Side-chain swaps in a nanobody against a Paenibacillus DUF2187 protein

How can one binder suit a surface where aromatic rings and aliphatic side chains lie close to charged groups and exposed backbone? Nonpolar groups favor burial, while polar ones need new partners when they lose their water. This site on the DUF2187 domain-containing protein from Paenibacillus, formed mostly by strands, poses that problem for a nanobody.

Target sequence: MYIFKGDVVRTRSGETGEITATWGVARAHAELRQDSDGRAVPIFQTEIVEVIRRGEPAKSKGRRHKA

Starting nanobody: QVQLQESGGGLEQPGGSLRLSCATSGVGFRILFRGWYRQAPGKQRELVATFASDGSAFYADFVEGRFTISRDNAKNTVYLQMNGLRPEDTAVYYCHARLPSLLTGPISNYWGQGTQVTVSS

Backbone model:
Amino acid sequence: MYIFKGDVVRTRSGETGEITATWGVARAHAELRQDSDGRAVPIFQTEIVEVIRRGEPAKSKGRRHKA
Amino acid sequence: QVQLQESGGGLEQPGGSLRLSCATSGVGFRILFRGWYRQAPGKQRELVATFASDGSAFYADFVEGRFTISRDNAKNTVYLQMNGLRPEDTAVYYCHARLPSLLTGPISNYWGQGTQVTVSS
């Protein structure tokens, strides 16, 4: 399951919100802006059990050259 | 009960330094993330730096190498060394921890009371 900035997700603990950043080796971490209080917290991406809604698509022009 | 106690904030001039400390107590389970957020008036609280339980550290882009997060696991304390301070670093800095609240309970987020950092313009 790939997670992108802007995705709205649910965690195993029942938290929901928008992914505002991703980072770490193999994109292991993310920042979740929690719907409950609007605060952004770090999570492991393995905590995510559902993508409720996708954000806007990212541009991919440069990547076409490499495929 | 998990408690986070910050210290080390204050008033500095541009280019100055401060060292923030956050002692954690009441923890019975592995901490998944612990680190620092900041909130300036009229703005949202934003990540500054955090340690994940896998040993990795993360810094927000605006840090630009000026801040260093470190830890002393024997004291359950995390530090933020802030160098090259700028007026835009003025904010309340919050210690944050993410960990299970009970052995079988949900993962929760805990916040300190905040410590004011002010950099004069």
């Amino acid at each position: 399951m790939y997670i992108f900035k802007g995705d709205v997700v649910r965690t195993r603990s029942g938290e929901t919100g928008e992914i505002t950043a991703t980072w770490g080796v193999a994109r292991a971490h993310a920042e979740l802006r929690q719907d409950s209080d609007g605060r952004a917290v770090p999570i492991f991406q393995t905590e995510i059990v559902e993508v409720i809604r996708r954000g806007e698509p990212a541009k991919s022009k440069g990547r076409r050259h490499k495929a | 009960q998990v408690q986070l106690q910050e210290s080390g904030g204050g008033l500095e001039q541009p280019g100055g330094s401060l060292r923030l400390s956050c002692a954690t107590s009441g923890v019975g389970f592995r901490i998944l993330f612990r680190g620092w957020y900041r909130q300036a008036p009229g703005k949202q609280r934003e990540l500054v730096a955090t340690f994940a339980s896998d040993g990795s550290a993360f810094y927000a882009d605006f840090v630009e190498g000026r801040f260093t997060i470190s830890r002393d696991n024997a004291k359950n304390t995390v530090y933020l060394q802030m160098n090259g301070l700028r007026p835009e670093d003025t904010a309340v800095y919050y210690c944050h921890a993410r960990l299970p609240s009970l052995l079988t309970g949900p993962i929760s987020n805990y916040w300190g009371q905040g410590t004011q950092v002010t950099v004069s313009s």

Nothing here comes from a binding experiment: every structure and outcome is a prediction. Residues are numbered sequentially along each chain, not by an antibody scheme. All swaps are in the nanobody, and each mutant is compared with the parent, the best design so far.

1. What does lysine in place of Arg98 do? Result: Predicted affinity decreases sharply. In the parent, this CDR3 arginine forms salt bridges with the target's Glu15 and Glu47 and rests against its Ile43. The mutant cannot be placed reliably on the target. Lysine keeps the charge, so arginine's broad, flat guanidinium group probably matters for spanning the glutamates.

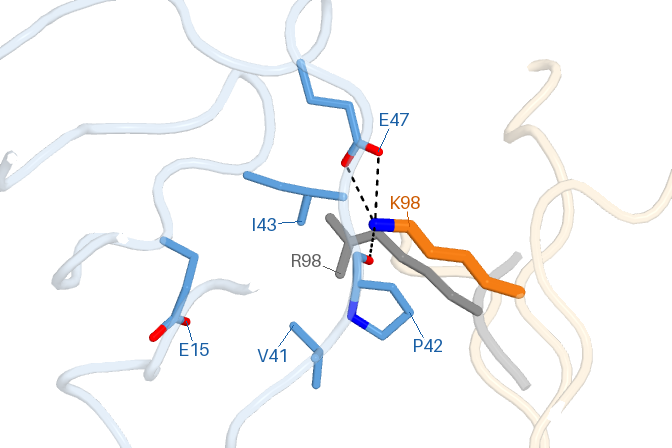
Lysine (orange) in place of Arg98 (gray), with target residues including Glu15, Ile43 and Glu47 in blue. Throughout, dashed lines are the polar contacts of just the one model drawn; the discussion ignores those that don't recur across predictions.

2. What about lysine in place of Asp54, with threonine in place of Arg98? Result: The mutant is far inferior by the score. Its binding position is uncertain. Asp54 in CDR2 hydrogen-bonds to target His29 in the parent, and lysine reverses its charge, while threonine is short and cannot form salt bridges. Either swap could contribute.

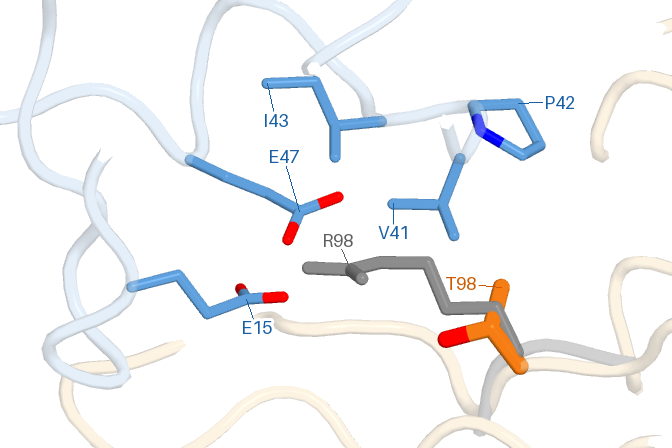
Threonine in place of Arg98, laid onto the parent's pose near target Glu15 and Glu47.

3. How do glycine in place of Phe33 and aspartate in place of Asn109 fare? Result: They are predicted to destabilize the complex severely. Phe33 in CDR1 nestles against target His29, Pro42, Ile43 and Phe44, and Asn109 in CDR3 touches target Val41. No dependable pose remains, perhaps because glycine leaves a hollow and aspartate brings charge beside a nonpolar group.

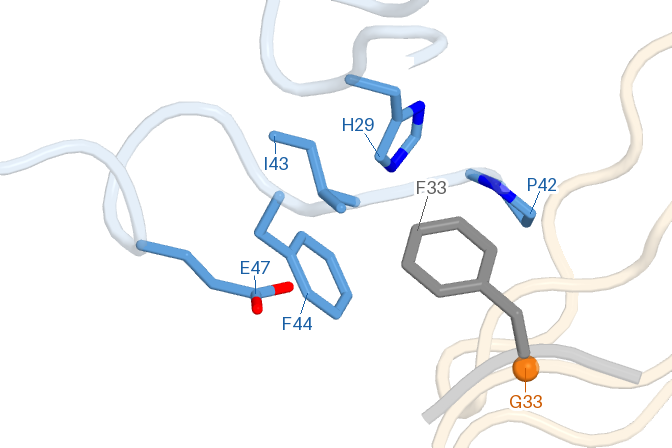
Glycine in place of Phe33, laid onto the parent's pose near target His29, Pro42, Ile43 and Phe44.

4. What follows from alanine in place of Ser53 and histidine in place of Phe58? Result: Predicted affinity increases, and this mutant becomes the parent. Both swaps lie in CDR2. Ser53 only grazes target Phe44, whereas alanine settles against it, plausibly because a methyl group suits the nonpolar ring. Histidine preserves phenylalanine's contact with target Trp23. Neither swap is tested alone, so the credit cannot be divided.

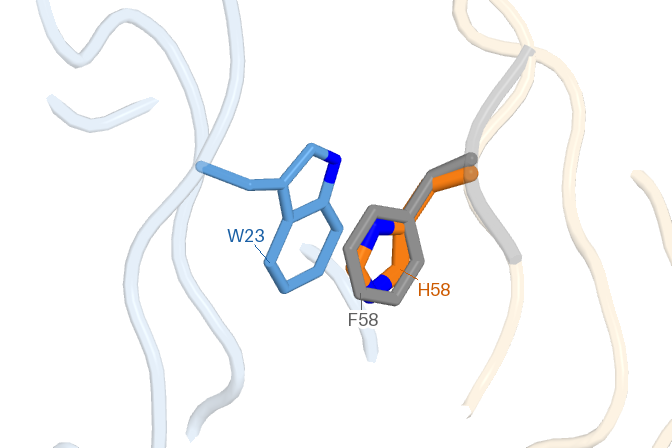
Histidine in place of Phe58, beside target Trp23.

5. What happens with tryptophan in place of Phe33 and histidine in place of Arg98? Result: Predicted affinity decreases greatly. The model finds no trustworthy arrangement. Tryptophan may crowd the space around target Pro42 and Phe44, while histidine, shorter and mostly neutral, seems a poor substitute in arginine's salt bridges.

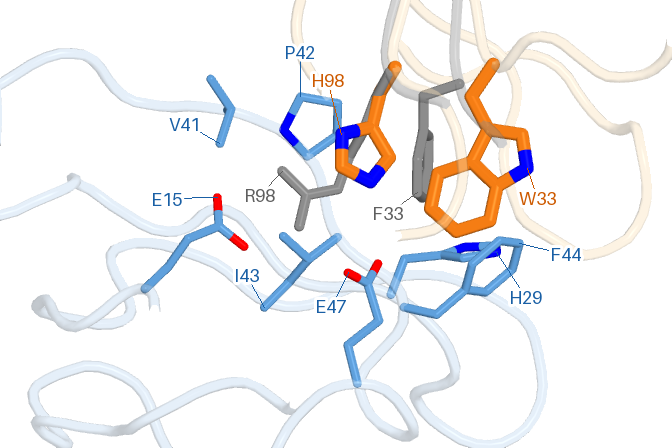
Tryptophan in place of Phe33 and histidine in place of Arg98, laid onto the parent's pose near target Glu15, Phe44 and Glu47.

6. And isoleucine in place of Phe33, with threonine in place of Asp54? Result: By the score, this mutant is far inferior. Both original residues meet target His29, and the mutant has no reliable pose. Branched isoleucine may fit poorly where a flat ring lay, and neutral threonine may not reproduce aspartate's hydrogen bond.

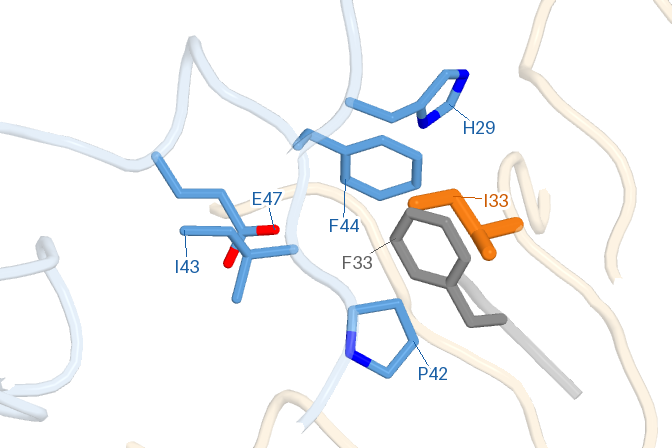
Isoleucine in place of Phe33, with target His29, Pro42, Ile43 and Phe44.

7. What comes of valine in place of Asp54 and glycine in place of Arg98? Result: The pair is predicted to destabilize the complex strongly. Valine's side chain cannot hydrogen-bond to target His29, and glycine offers the target's glutamates no charge. Those losses probably explain why no convincing pose emerges.

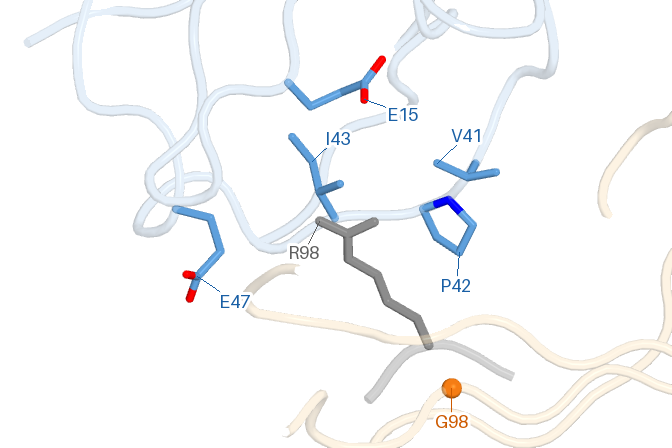
Glycine in place of Arg98, with target Glu15, Ile43 and Glu47.

8. What does methionine in place of Arg34 do? Result: Predicted affinity decreases steeply. Neither residue at this CDR1 position keeps a lasting contact with the target, so the effect looks indirect. The binder's Phe33 and Thr50 gain contact with target Trp23, but the Ile107 backbone loses its hydrogen bond to target Ser13, and Asn109 leaves target Val41.

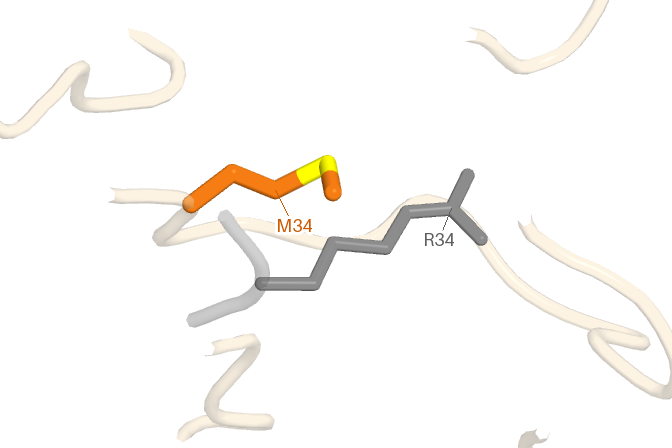
Methionine in place of Arg34, with no target residue close enough to draw.

9. How about leucine in place of Phe33 and alanine in place of Arg98? Result: The mutant is much inferior by the score. Its placement is unresolved. Leucine stays nonpolar but lacks the flat face that lay against the target strand, and alanine cannot pair with target Glu15 or Glu47. Their separate costs are unknown.

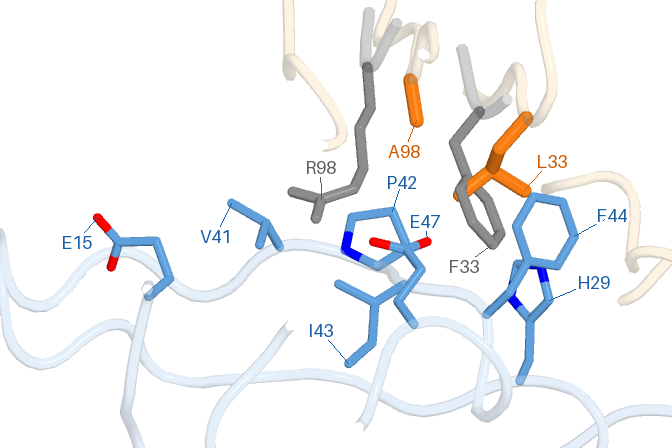
Leucine in place of Phe33 and alanine in place of Arg98, with target Glu15, His29, Phe44 and Glu47.

10. What is the effect of leucine in place of Ala53 and asparagine in place of Arg98? Result: A large decrease in predicted affinity follows. No credible pose is found. Leucine may be too bulky where alanine meets target Phe44, although losing arginine's salt bridges could be explanation enough.

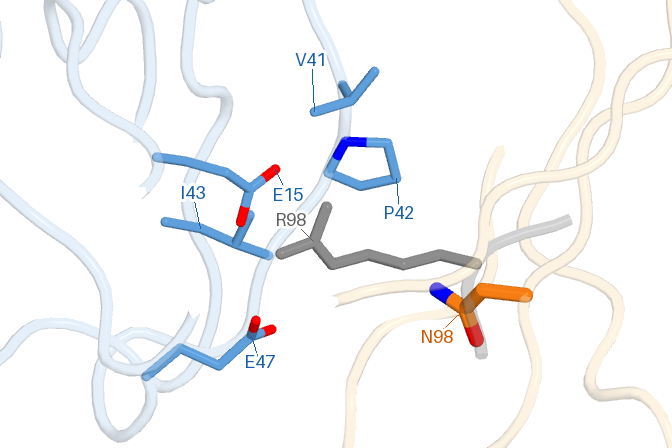
Asparagine in place of Arg98, laid onto the parent's pose near target Glu15 and Glu47.

11. How does leucine in place of Ile107 fare? Result: It is predicted to destabilize the complex greatly. This CDR3 position trades its backbone hydrogen bond to target Ser13 for contact with target Phe44, and Arg98 loses its salt bridge to target Glu15. New contacts with the target's Trp23 and Glu31 apparently do not compensate. Isoleucine's branching near the backbone may help shape the loop.

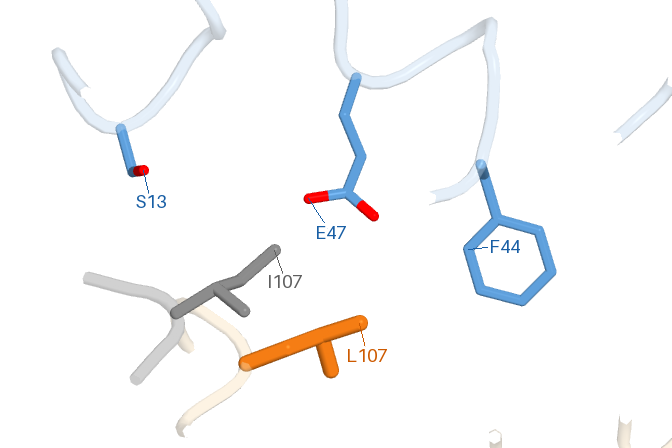
Leucine in place of Ile107, with target Ser13, Phe44 and Glu47.

12. What about tyrosine in place of Leu32? Result: The mutant is inferior by the score. Either residue at this CDR1 position leans on target Phe44, but with tyrosine the binder's Asp54 loses its hydrogen bond to target His29. The larger ring may nudge the neighboring loop out of alignment.

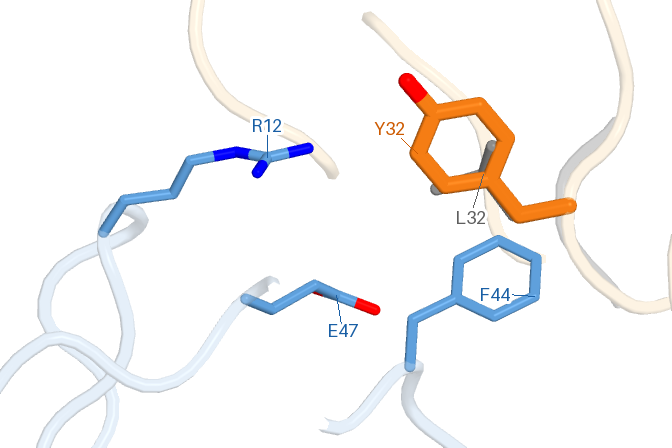
Tyrosine in place of Leu32, with target Arg12, Phe44 and Glu47.

13. And valine in place of Leu32? Result: Predicted affinity decreases sharply. Valine still reaches target Phe44, and the binder gains contacts with target Trp23 and Glu31, but Ile107 lets go of target Ser13 and Asn109 of target Val41. Since larger and smaller residues both disturb other contacts, leucine's shape may help seat the binder.

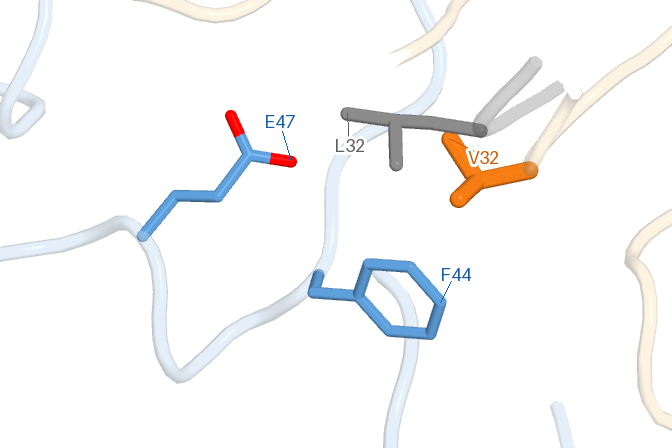
Valine in place of Leu32, with target Phe44 and Glu47.

14. What do glycine in place of His58 and lysine in place of Arg98 do? Result: Together they are predicted to destabilize the complex severely. No pose can be trusted. Glycine removes the ring that meets target Trp23, but its cost is unclear, because the lysine swap alone is already very damaging in the starting design.

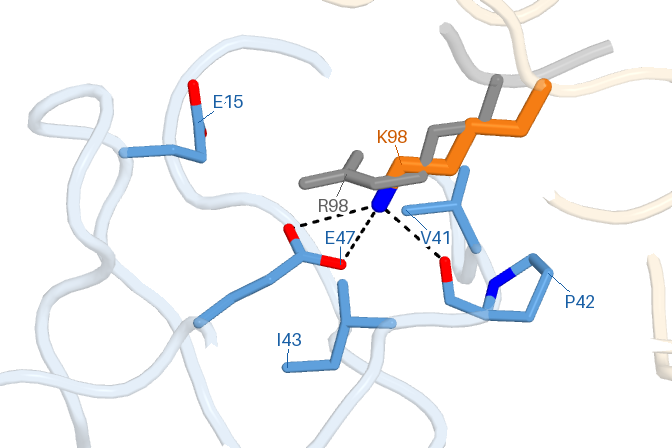
Lysine in place of Arg98, with target Glu15, Ile43 and Glu47.

15. What happens with glutamate in place of Ile107? Result: The mutant is far inferior by the score. The binder shifts, and position 107 disengages from target Ser13. Arg98 loses its salt bridge to target Glu15 and hydrogen-bonds to the backbone of target Pro42, while framework Trp111 meets target Arg39. Repulsion from nearby target Glu47 may contribute, though neutral leucine's poor showing suggests that shape matters too.

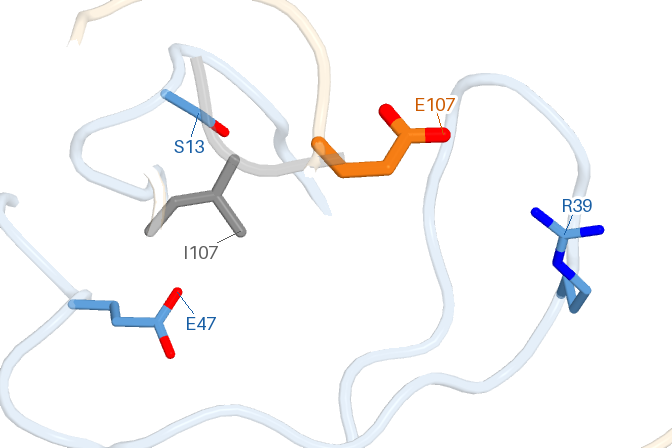
Glutamate in place of Ile107, with target Ser13, Arg39 and Glu47.

16. How do phenylalanine in place of Ala53 and glutamine in place of Ile107 fare? Result: Predicted affinity decreases greatly. Neither new residue holds steadily to the target, so the links from these positions to its Phe44 and Ser13 disappear. Framework Tyr37 also parts from target Pro42. Excess bulk in CDR2, a reshaped CDR3 or both could be responsible.

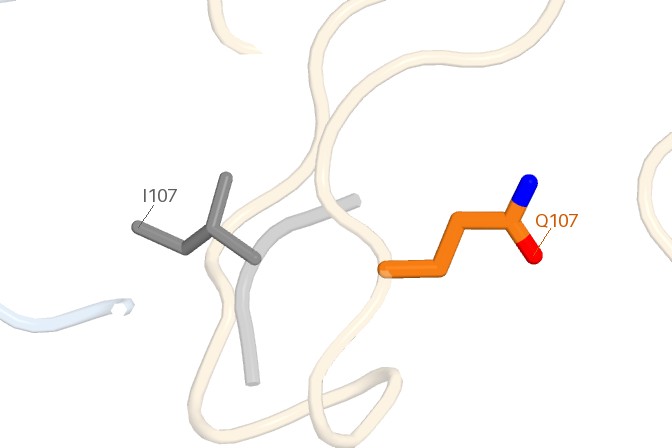
Glutamine in place of Ile107, with the parent laid onto the new pose and no target residue close enough to draw.

17. What comes of tyrosine in place of Phe33 and methionine in place of Arg34? Result: The pair is predicted to stabilize the complex, and both swaps pass into the new parent. Tyrosine keeps phenylalanine's packing and adds hydrogen bonds to target His29 and the backbone of target Ile43 and Phe44. The binder's Ser56 also gains a hydrogen bond to that histidine, while Ala52 loses touch with it. Met34 makes no lasting contact. Because methionine alone does badly on the same parent in mutant 8, tyrosine makes the difference, probably by satisfying polar groups beside the ring. Whether methionine helps alongside it is untested.

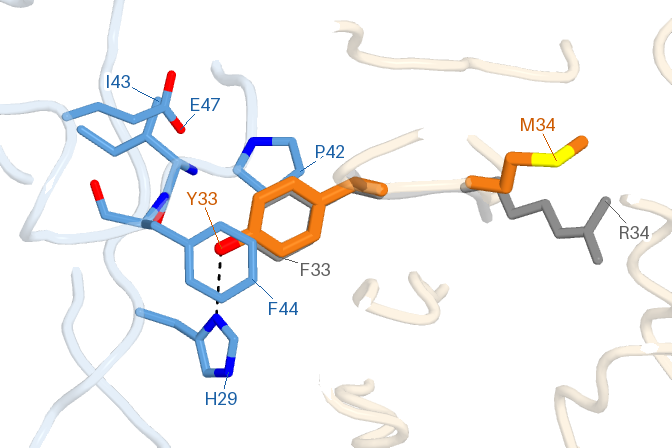
Tyrosine in place of Phe33 and methionine in place of Arg34, with target His29, Pro42, Ile43 and Phe44.

18. What does glutamine in place of Pro100 do? Result: The mutant is superior by the score and becomes the parent. Neither residue at this CDR3 position engages the target steadily, but the binder's His96 gains contact with target Val41. Removing proline's backbone constraint may let the loop settle, though the contacts do not establish a cause.

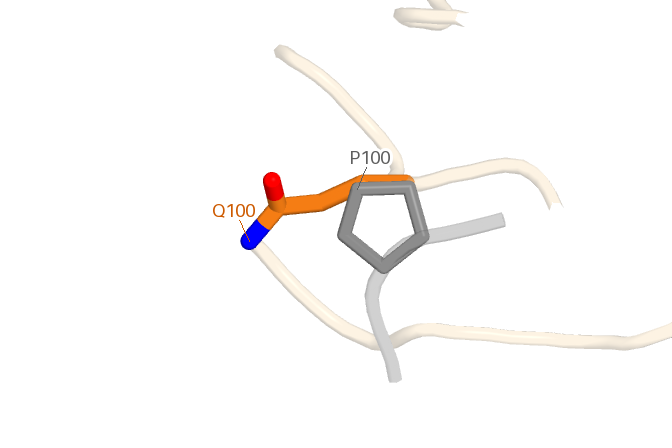
Glutamine in place of Pro100, with the parent laid onto the new pose and no target residue close enough to draw.

Mutant 18 is the best design overall, carrying Tyr33, Met34, Ala53, His58 and Gln100. It is far superior to the starting nanobody by the score, and its interface is modelled with confidence.

Final nanobody: QVQLQESGGGLEQPGGSLRLSCATSGVGFRILYMGWYRQAPGKQRELVATFAADGSAHYADFVEGRFTISRDNAKNTVYLQMNGLRPEDTAVYYCHARLQSLLTGPISNYWGQGTQVTVSS

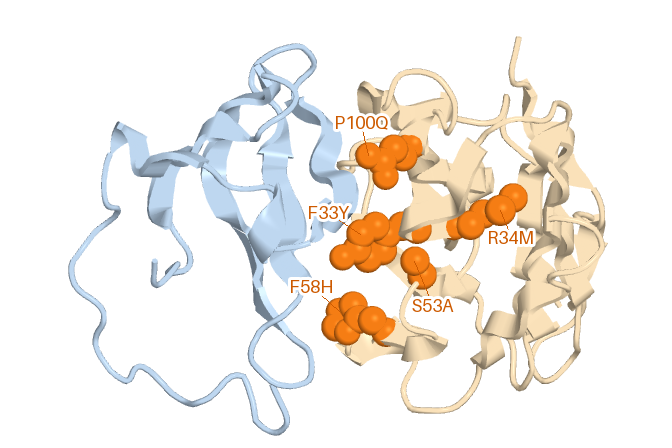
The whole final complex, with the target pale blue, the binder pale orange and side chains that differ from the start as orange spheres.

What does this target want from a binder? The predictions favor tyrosine at position 33, combining ring packing with hydrogen bonds to the target's His29 and strand backbone, and arginine at 98 to span target Glu15 and Glu47. Around these, the favored design sets a small alanine at 53 against target Phe44, histidine at 58 against target Trp23, and polar Asp54 and Ser56 toward target His29. The binder's Tyr37, His96 and Asn109 cover the target strand from Ala40 to Pro42, and glutamine is preferred to proline at binder position 100.

The predictions argue against replacing Arg98, even with lysine. They also disfavor glycine, aliphatic residues or tryptophan at 33, bulk at 53 and loss of Asp54, although those lessons come only from paired swaps. Leu32 and Ile107 appear best kept, even though neither is a steady contact in the final model: similar nonpolar replacements lower predicted affinity, and the extra packing they bring does not seem to repay the polar bonds lost.